The target was the glycine cleavage system H protein from Nitrospirota, a small carrier protein that ferries reaction intermediates between enzymes on a lipoyl arm. The site was a surface made largely of β-strands, bordered by loops and a short stretch of helix. The binder was a nanobody of 126 residues. Residues are numbered sequentially along each chain, not by an antibody scheme.

Target sequence: MFPDTFLYTKDHEWVNVDDGGGCIVGVSQFAQESLGDIVYVEFPAVGAKVHRGDEIGELESTKATSPIYSPVNGTILRINDQLIARPDLVNNDPYGEGWIVSIMLETQEELDQLMDAKAYEAFVRGEGDD

Starting nanobody: QVQLQESGGGLVAAGGSLRLSCAASGNTSNILLVGWYRQAPGKERELVASILSNGKANYADSVKGRFTISRDNAKNTVYLAMASLKPEDTAVYYCAAIDSSINSYSPGPTLEYDYWGQGTQVTVSS

Backbone model:
């Protein structure tokens, strides 16, 4: 359900981090199921400096619009241009081709504040009880 | 279009030093990140160090304290100063760059670079 090697936020973003602090960011399976069919993705500017919790983009579904928040402090390196023509990739492959941005992480220590997959699964189960 | 050319590789004794250069030519005004990668025979390519256009550098744990990445914007060149070299540092070293004006179509959740050099061999003798 949730990739074991990724980290997660309470706002349902995932982060996949390499050894050099480059990370890829998307939204979880739970988030895309909750939103429904994604029809538009708003991206940040490449090169922008962001802080954890900043609104960096937006997902627009047939039902609602939802902000995307930065999981980390860093610099936006890339956006996933495939989502301009294929926003449905967020629904169909949220952990692969549905990635949204990449970020060069400011410091490794801030990753300690993110949830691992087990913690995130427990968090999502708590939200789904009601 | 950007072309990257590595230089400065060679044979060096363990404990020695080398400085690699990555010279960029072409339309370099939108280069956001330059990284050094290395690949030993039979192994996957791995990050060594990277530097953002604003000068912020990052290092793999295996080279922290021994390697320094730097840039000379006037020469469009990024350097990797390697000290205290070990036989396990033997590899082909590649520079790679992310161009902020180029869109990524990566199929996976890993960071990909727009340009790669052809590599320079570093051999550390024991």
């Amino acid at each position: 359900m949730f990739p074991d090697t990724f980290l997660y936020t309470k706002d349902h973003e995932w982060v996949n981090v390499d050894d050099g602090g480059g990370c890829i960011v998307g939204v979880s399976q739970f988030a895309q199921e909750s939103l429904g069919d994604i029809v538009y993705v708003e991206f940040p500017a490449v090169g922008a400096k962001v802080h954890r919790g900043d609104e960096i983009g937006e997902l627009e579904s047939t039902k609602a619009t939802s902000p995307i928040y930065s999981p980390v402090n860093g610099t936006i390196l890339r956006i996933n241009d495939q989502l301009i023509a294929r926003p449905d990739l967020v629904n169909n492959d949220p952990y692969g081709e549905g990635w949204i941005v990449s970020i060069m992480l400011e410091t490794q220590e801030e990753l300690d504040q993110l949830m691992d997959a087990k913690a995130y699964e427990a968090f999502v189960r708590g939200e789904g009880d009601d | 279009q950007v072309q990257l050319q590595e230089s400065g590789g060679g044979l060096v004794a363990a404990g020695g030093s080398l400085r690699l250069s990555c010279a960029a030519s072409g339309n370099t005004s939108n280069i956001l990140l330059v990284g050094w990668y290395r690949q030993a025979p039979g192994k996957e390519r791995e990050l060594v160090a990277s530097i953002l256009s604003n000068g912020k550098a990052n290092y793999a744990d295996s080279v922290k304290g021994r390697f320094t990445i730097s840039r000379d914007n006037a020469k469009n060149t990024v350097y990797l100063a390697m000290a205290s070299l070990k036989p396990e540092d033997t590899a082909v070293y590649y520079c790679a760059a992310i161009d902020s004006s180029i869109n990524s179509y990566s199929p996976g959740p890993t960071l990909e670079y727009d340009y790669w050099g052809q590599g320079t061999q570093v051999t550390v003798s024991s």

The site mixed hydrophobic target residues, including F6, W14, L77, W99 and M104, with charged and polar ones such as R78, D81, Q82 and E97. The starting nanobody met it with all three CDR loops and a little framework. A script chose the replacements, and each mutant was built on and compared with the best so far, called the working design. All structures and binding effects here came from computation rather than experiment.

## Mutant 1: P109S and Y113R

With P109S and Y113R, both in CDR3, the mutant came out far behind in the prediction. P109 had packed against the target's F6 and W14 and made a backbone hydrogen bond to N16, while Y113 only grazed target R78. The mutant could not be placed reliably on the target. Serine may have lacked proline's rigidity and nonpolar surface, or the new arginine may have been repelled by R78. Neither replacement was kept.

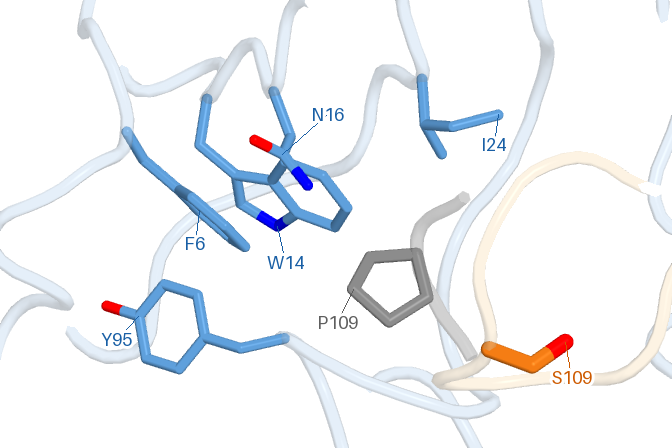
P109S laid onto the earlier design's pose near target F6, W14 and N16, with the old side chain in gray, the new one in orange and target residues in blue. Only one of the repeated predictions is pictured each time, with dashes for its possible hydrogen bonds; the discussion ignores those that don't recur across predictions.

## Mutant 2: S50L and S104K

S50L in CDR2 and S104K in CDR3 were together predicted to impair binding severely. S50 had lightly brushed target G20 and M104, and S104 had rested on target W99. No dependable binding arrangement emerged. Both new side chains were larger, so crowding was a possible cause, though it could not be assigned to either one. The pair was dropped.

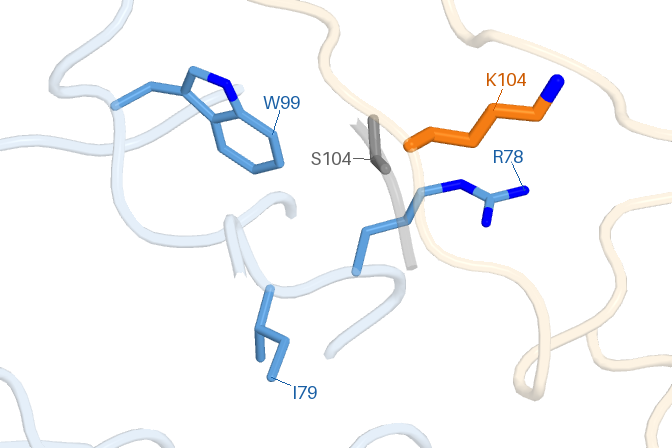
S104K beside target R78, I79 and W99.

## Mutant 3: L52S

The single CDR2 replacement L52S ranked far worse. Leucine had packed against the target's M104, and with serine the model no longer settled on a trustworthy complex. A small polar side chain is a poor partner for methionine, which suggested that this hydrophobic contact helped anchor the nanobody. L52 stayed.

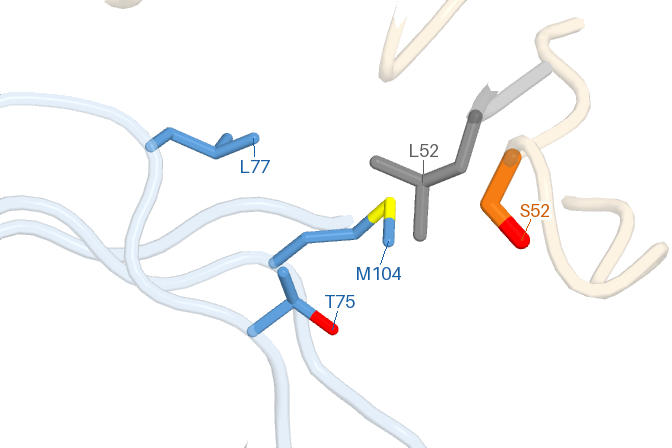
L52S near target T75, L77 and M104.

## Mutant 4: N54D and I102V

When N54D in CDR2 was combined with I102V in CDR3, the modelled interface improved. N54 had made no consistent contact, but the negatively charged aspartate formed a salt bridge with target K49. Meanwhile, I102's backbone hydrogen bond to target R78 gave way to a faint touch from valine. The new charge pair was a plausible source of the gain, although neither replacement was tested alone. Both entered the working design.

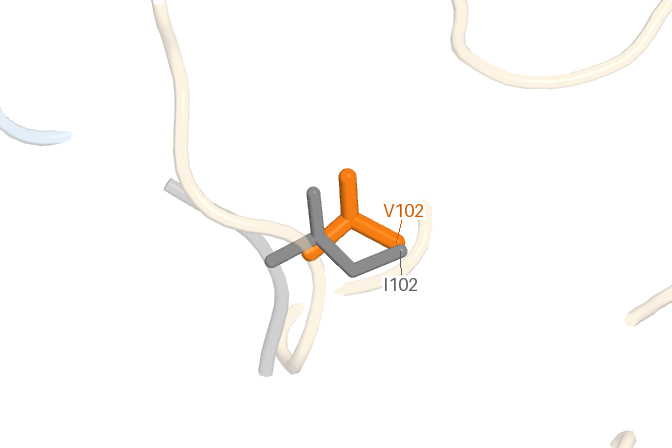
I102V, with no target residue close enough to be drawn.

## Mutant 5: S104G and L111I

The CDR3 replacements S104G and L111I left the ranking about level. S104 had packed on target W99 and hydrogen-bonded through its backbone to D81, whereas glycine only skimmed that region. Position 111 traded leucine's contact with target L77 for packing on G22 and a backbone hydrogen bond to D18. Elsewhere, the binder's I98 lost its packing on R78, and P109 its packing on F6 and W14. The new contacts may have offset these losses, but the working design remained as it was.

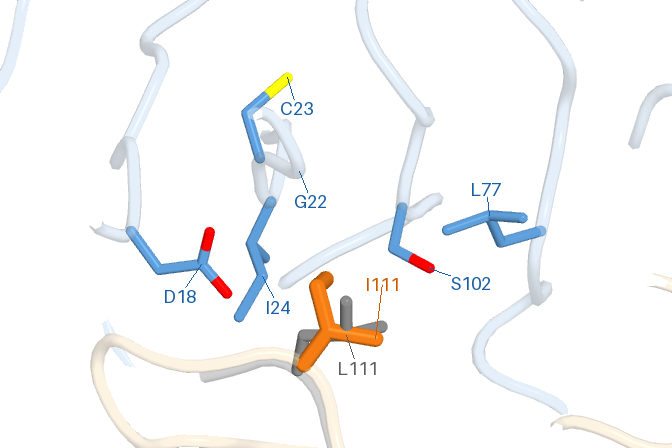
L111I among target D18, G22, I24 and L77.

## Mutant 6: K56Y

K56Y, in CDR2, came out behind in the prediction. Lysine had hardly reached target E106, while tyrosine packed against it and hydrogen-bonded to its backbone. However, the binder's N58 lost a hydrogen bond to the backbone of target G20. The contacts did not clearly explain the result, though giving up a positive charge near a glutamate may have carried a cost. Lysine was retained.

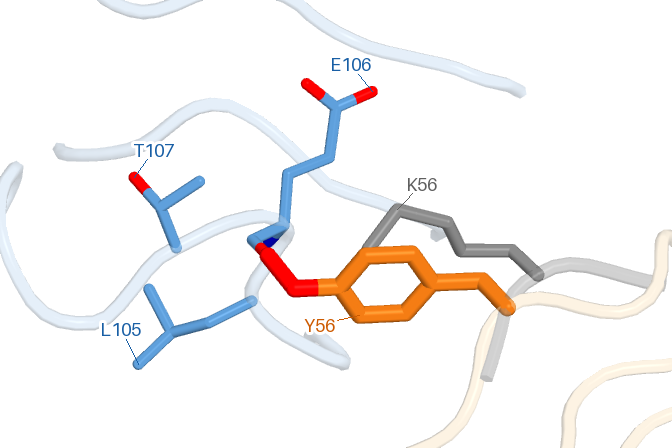
K56Y next to target L105, E106 and T107.

## Mutant 7: P107R

Replacing a CDR3 proline in P107R was predicted to improve binding. Proline had sat at the edge of contact with target G96 and E97. Arginine packed on E97, and the two residues formed a backbone-to-backbone hydrogen bond. Unlike proline, arginine has a backbone NH to donate, and its positive charge suits a glutamate neighbour, so either feature could have helped. The binder's L111 also gained packing on target I24, while N58 lost its bond to G20. P107R joined the working design.

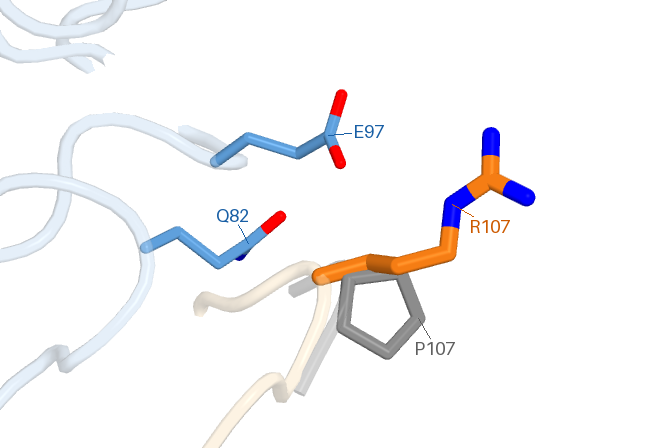
P107R beside target Q82 and E97.

## Mutant 8: L52S and Y105G

Pairing L52S in CDR2 with Y105G in CDR3 made the modelled interface deteriorate sharply. Serine scarcely reached target M104. Glycine made a backbone hydrogen bond to target Q82 but lacked the ring that had packed on D81 and Q82. The binder's L47, S50 and N103 picked up contacts, while L32, L33 and I98 lost packing on target G47, L77 and R78, respectively. Since L52S had already been damaging alone, the effect of Y105G remained uncertain. Both were discarded.

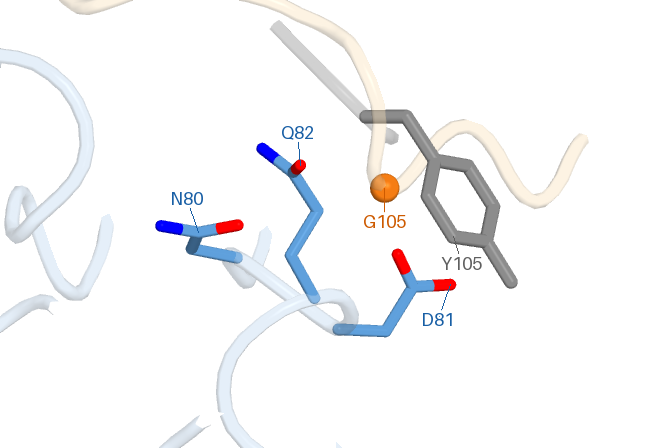
Y105G near target N80, D81 and Q82.

## Mutant 9: L32W and P109W

The mutant carrying L32W in CDR1 and P109W in CDR3 ranked far worse. L32 had lain against target G47 and L77, and P109 against F6 and W14. With the tryptophans, the prediction gave no credible docking arrangement. They kept both positions hydrophobic, but one or both may have been too bulky to fit. Neither was carried forward.

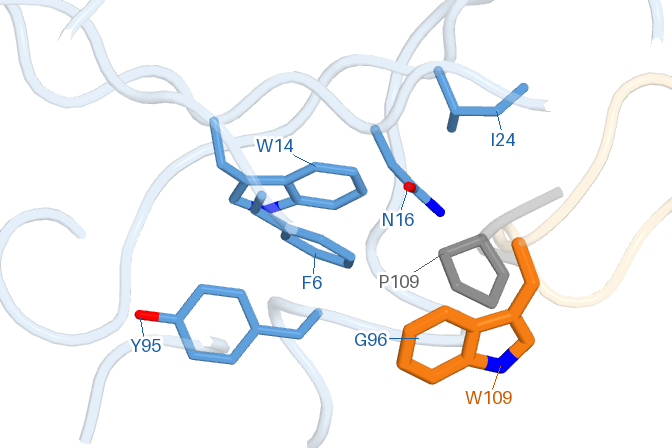
P109W near target F6, W14, N16 and Y95.

## Mutant 10: A57T

A57T in CDR2 made essentially no difference to predicted binding. Neither alanine nor threonine held a lasting contact with the target, so the added hydroxyl and methyl groups apparently had little to act on. The working design kept alanine.

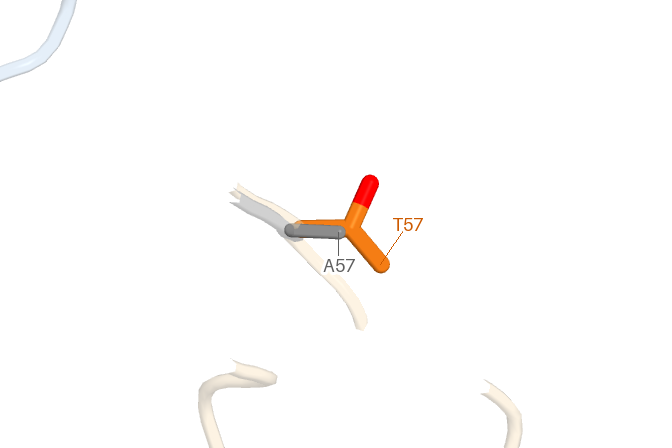
A57T, with no target residue near enough to appear.

## Mutant 11: L32N

On its own, L32N in CDR1 was predicted to impair binding greatly. Asparagine exchanged leucine's packing on target G47 and L77 for a hydrogen bond to the L77 backbone. Contacts shifted further away too. The binder's K56 swapped a hydrogen bond to the backbone of target E106 for a salt bridge, and N58 and L111 gained contacts, but I98 lost its packing on R78 and S104 its backbone pairing with D81. The new interactions apparently could not make up for a well-fitted nonpolar side chain, and L32 stayed.

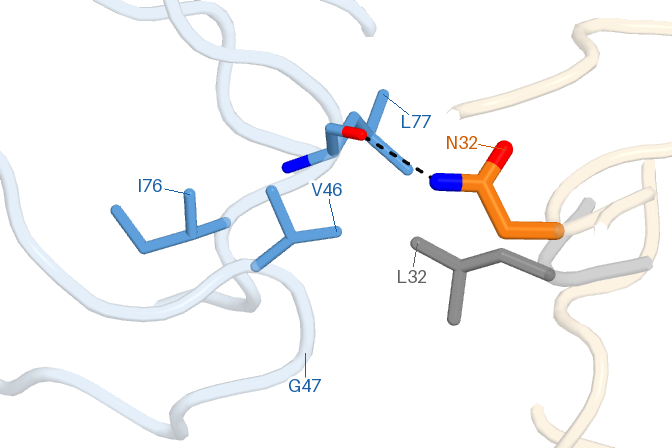
L32N beside target V46, G47, I76 and L77.

## Mutant 12: L33F and S104G

L33F in CDR1, together with S104G in CDR3, came out far behind in the prediction. Phenylalanine still packed on target L77 and M104, as leucine had. Glycine kept a backbone hydrogen bond to target D81 but lost the backbone-to-backbone bond and serine's packing on R78 and W99. Next along the loop, S106 lost its hydrogen bond to W99, and R107 let go of E97. S104G had been tolerated alongside L111I in an earlier design, so it could not simply be blamed here; the larger ring may also have shifted the fit. The pair was dropped.

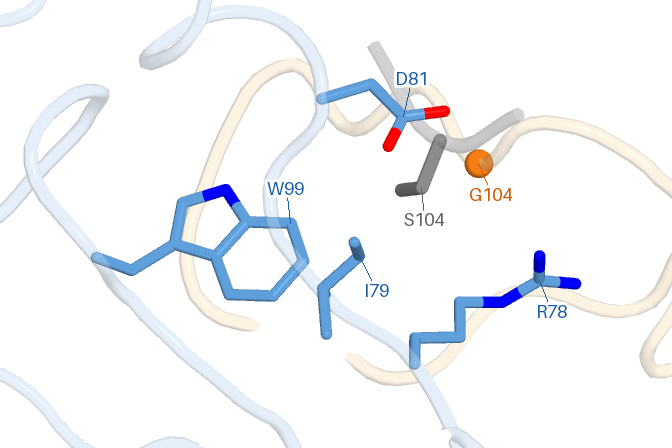
S104G near target R78, I79, D81 and W99.

## Mutant 13: N30D and G108R

With N30D in CDR1 and G108R in CDR3, the mutant ranked better. Position 30 had no persistent target contact before or after. Glycine at 108 had brushed target G96 and W99, and arginine only brushed W99. The binder's P109 gained packing on G96, while R107 lost its backbone bond with E97 and L111 its contact with I24. These changes offered no clear explanation for the gain. Both replacements were carried into the working design.

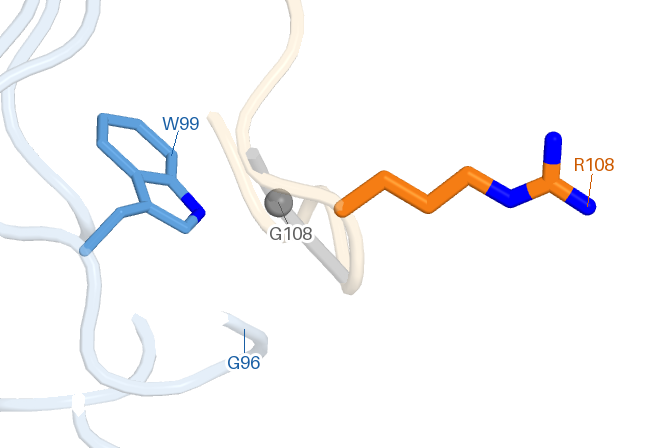
G108R beside target G96 and W99.

## Mutant 14: N103Y and S106R

The modelled interface deteriorated badly with N103Y and S106R, both in CDR3. Tyrosine packed on target D81 just as asparagine had. Arginine preserved a backbone hydrogen bond to target Q82 but lost serine's packing and hydrogen bond with W99. The binder's S104 also slipped from W99 and lost its backbone pairing with D81, and I98 came off R78, although L111 gained a backbone bond to D18. Extra bulk at either position may have displaced this stretch of the loop. Neither replacement was kept.

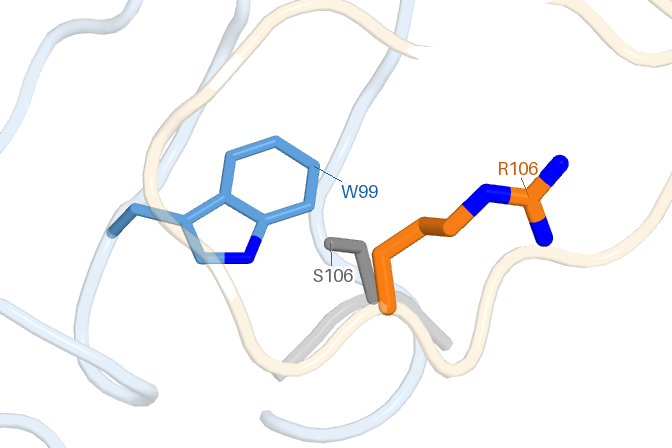
S106R next to target W99.

## Mutant 15: L52T and N103Y

Combining L52T in CDR2 with N103Y in CDR3 put the mutant far behind in the prediction. Threonine made only glancing contact with target M104, where leucine had packed. Tyrosine again rested on target D81, but the binder's Y105 lost its own contact there. The result fitted a need for leucine's nonpolar reach at 52, though N103Y could also have contributed. The working design was unchanged.

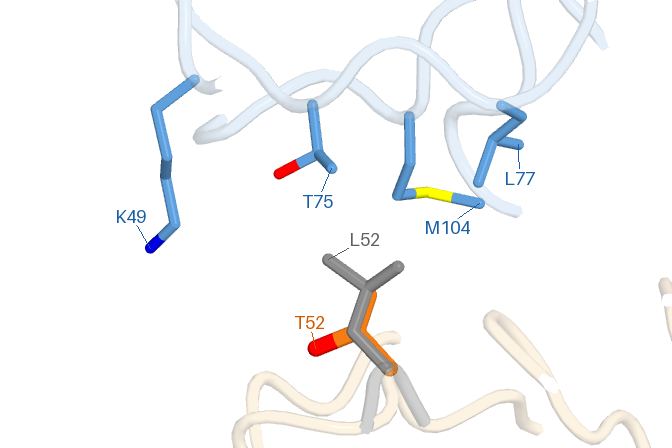
L52T near target K49, T75, L77 and M104.

## What the predictions favored

The best design overall was mutant 13, which carried N30D, N54D, I102V, P107R and G108R. It ranked far better than the starting nanobody, and its interface was predicted with confidence.

Final nanobody: QVQLQESGGGLVAAGGSLRLSCAASGNTSDILLVGWYRQAPGKERELVASILSDGKANYADSVKGRFTISRDNAKNTVYLAMASLKPEDTAVYYCAAIDSSVNSYSRRPTLEYDYWGQGTQVTVSS

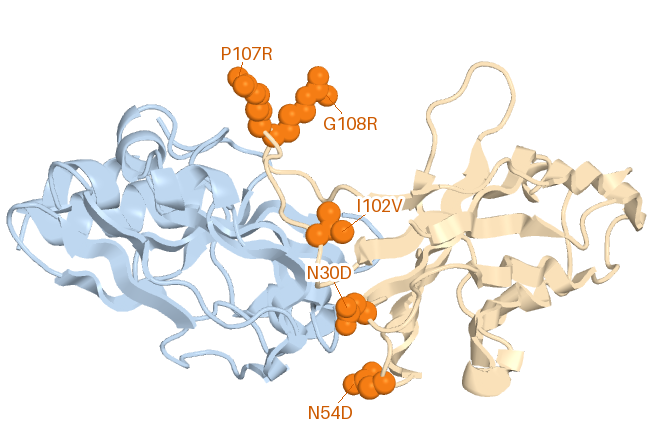
The final complex, with the target in pale blue, the binder in pale orange and the side chains that differ from the start as orange spheres.

The predictions favored medium-sized nonpolar side chains over the target's G47, L77 and M104, supplied by the binder's L32, L33, L52 and L111. The evidence was clearest at 32 and 52, where single polar replacements were very costly. In CDR3, the favored design kept P109 against target F6 and W14, small serines at 104 and 106 against W99, and Y105 on D81 and Q82, with backbone hydrogen bonds along the loop. Those positions were changed only in pairs, so their individual requirements were less certain.

Around this packing, the predictions favored complementary charges. In the final model, the binder's D54 formed a salt bridge with target K49, R107 with E97, and D114 with R78, while K56 hydrogen-bonded to the backbone of E106. The changes to avoid, by these predictions, were polar side chains at 32 or 52, tyrosine at 56 and, more tentatively, extra bulk at 32, 33, 50, 103, 104, 106 or 109.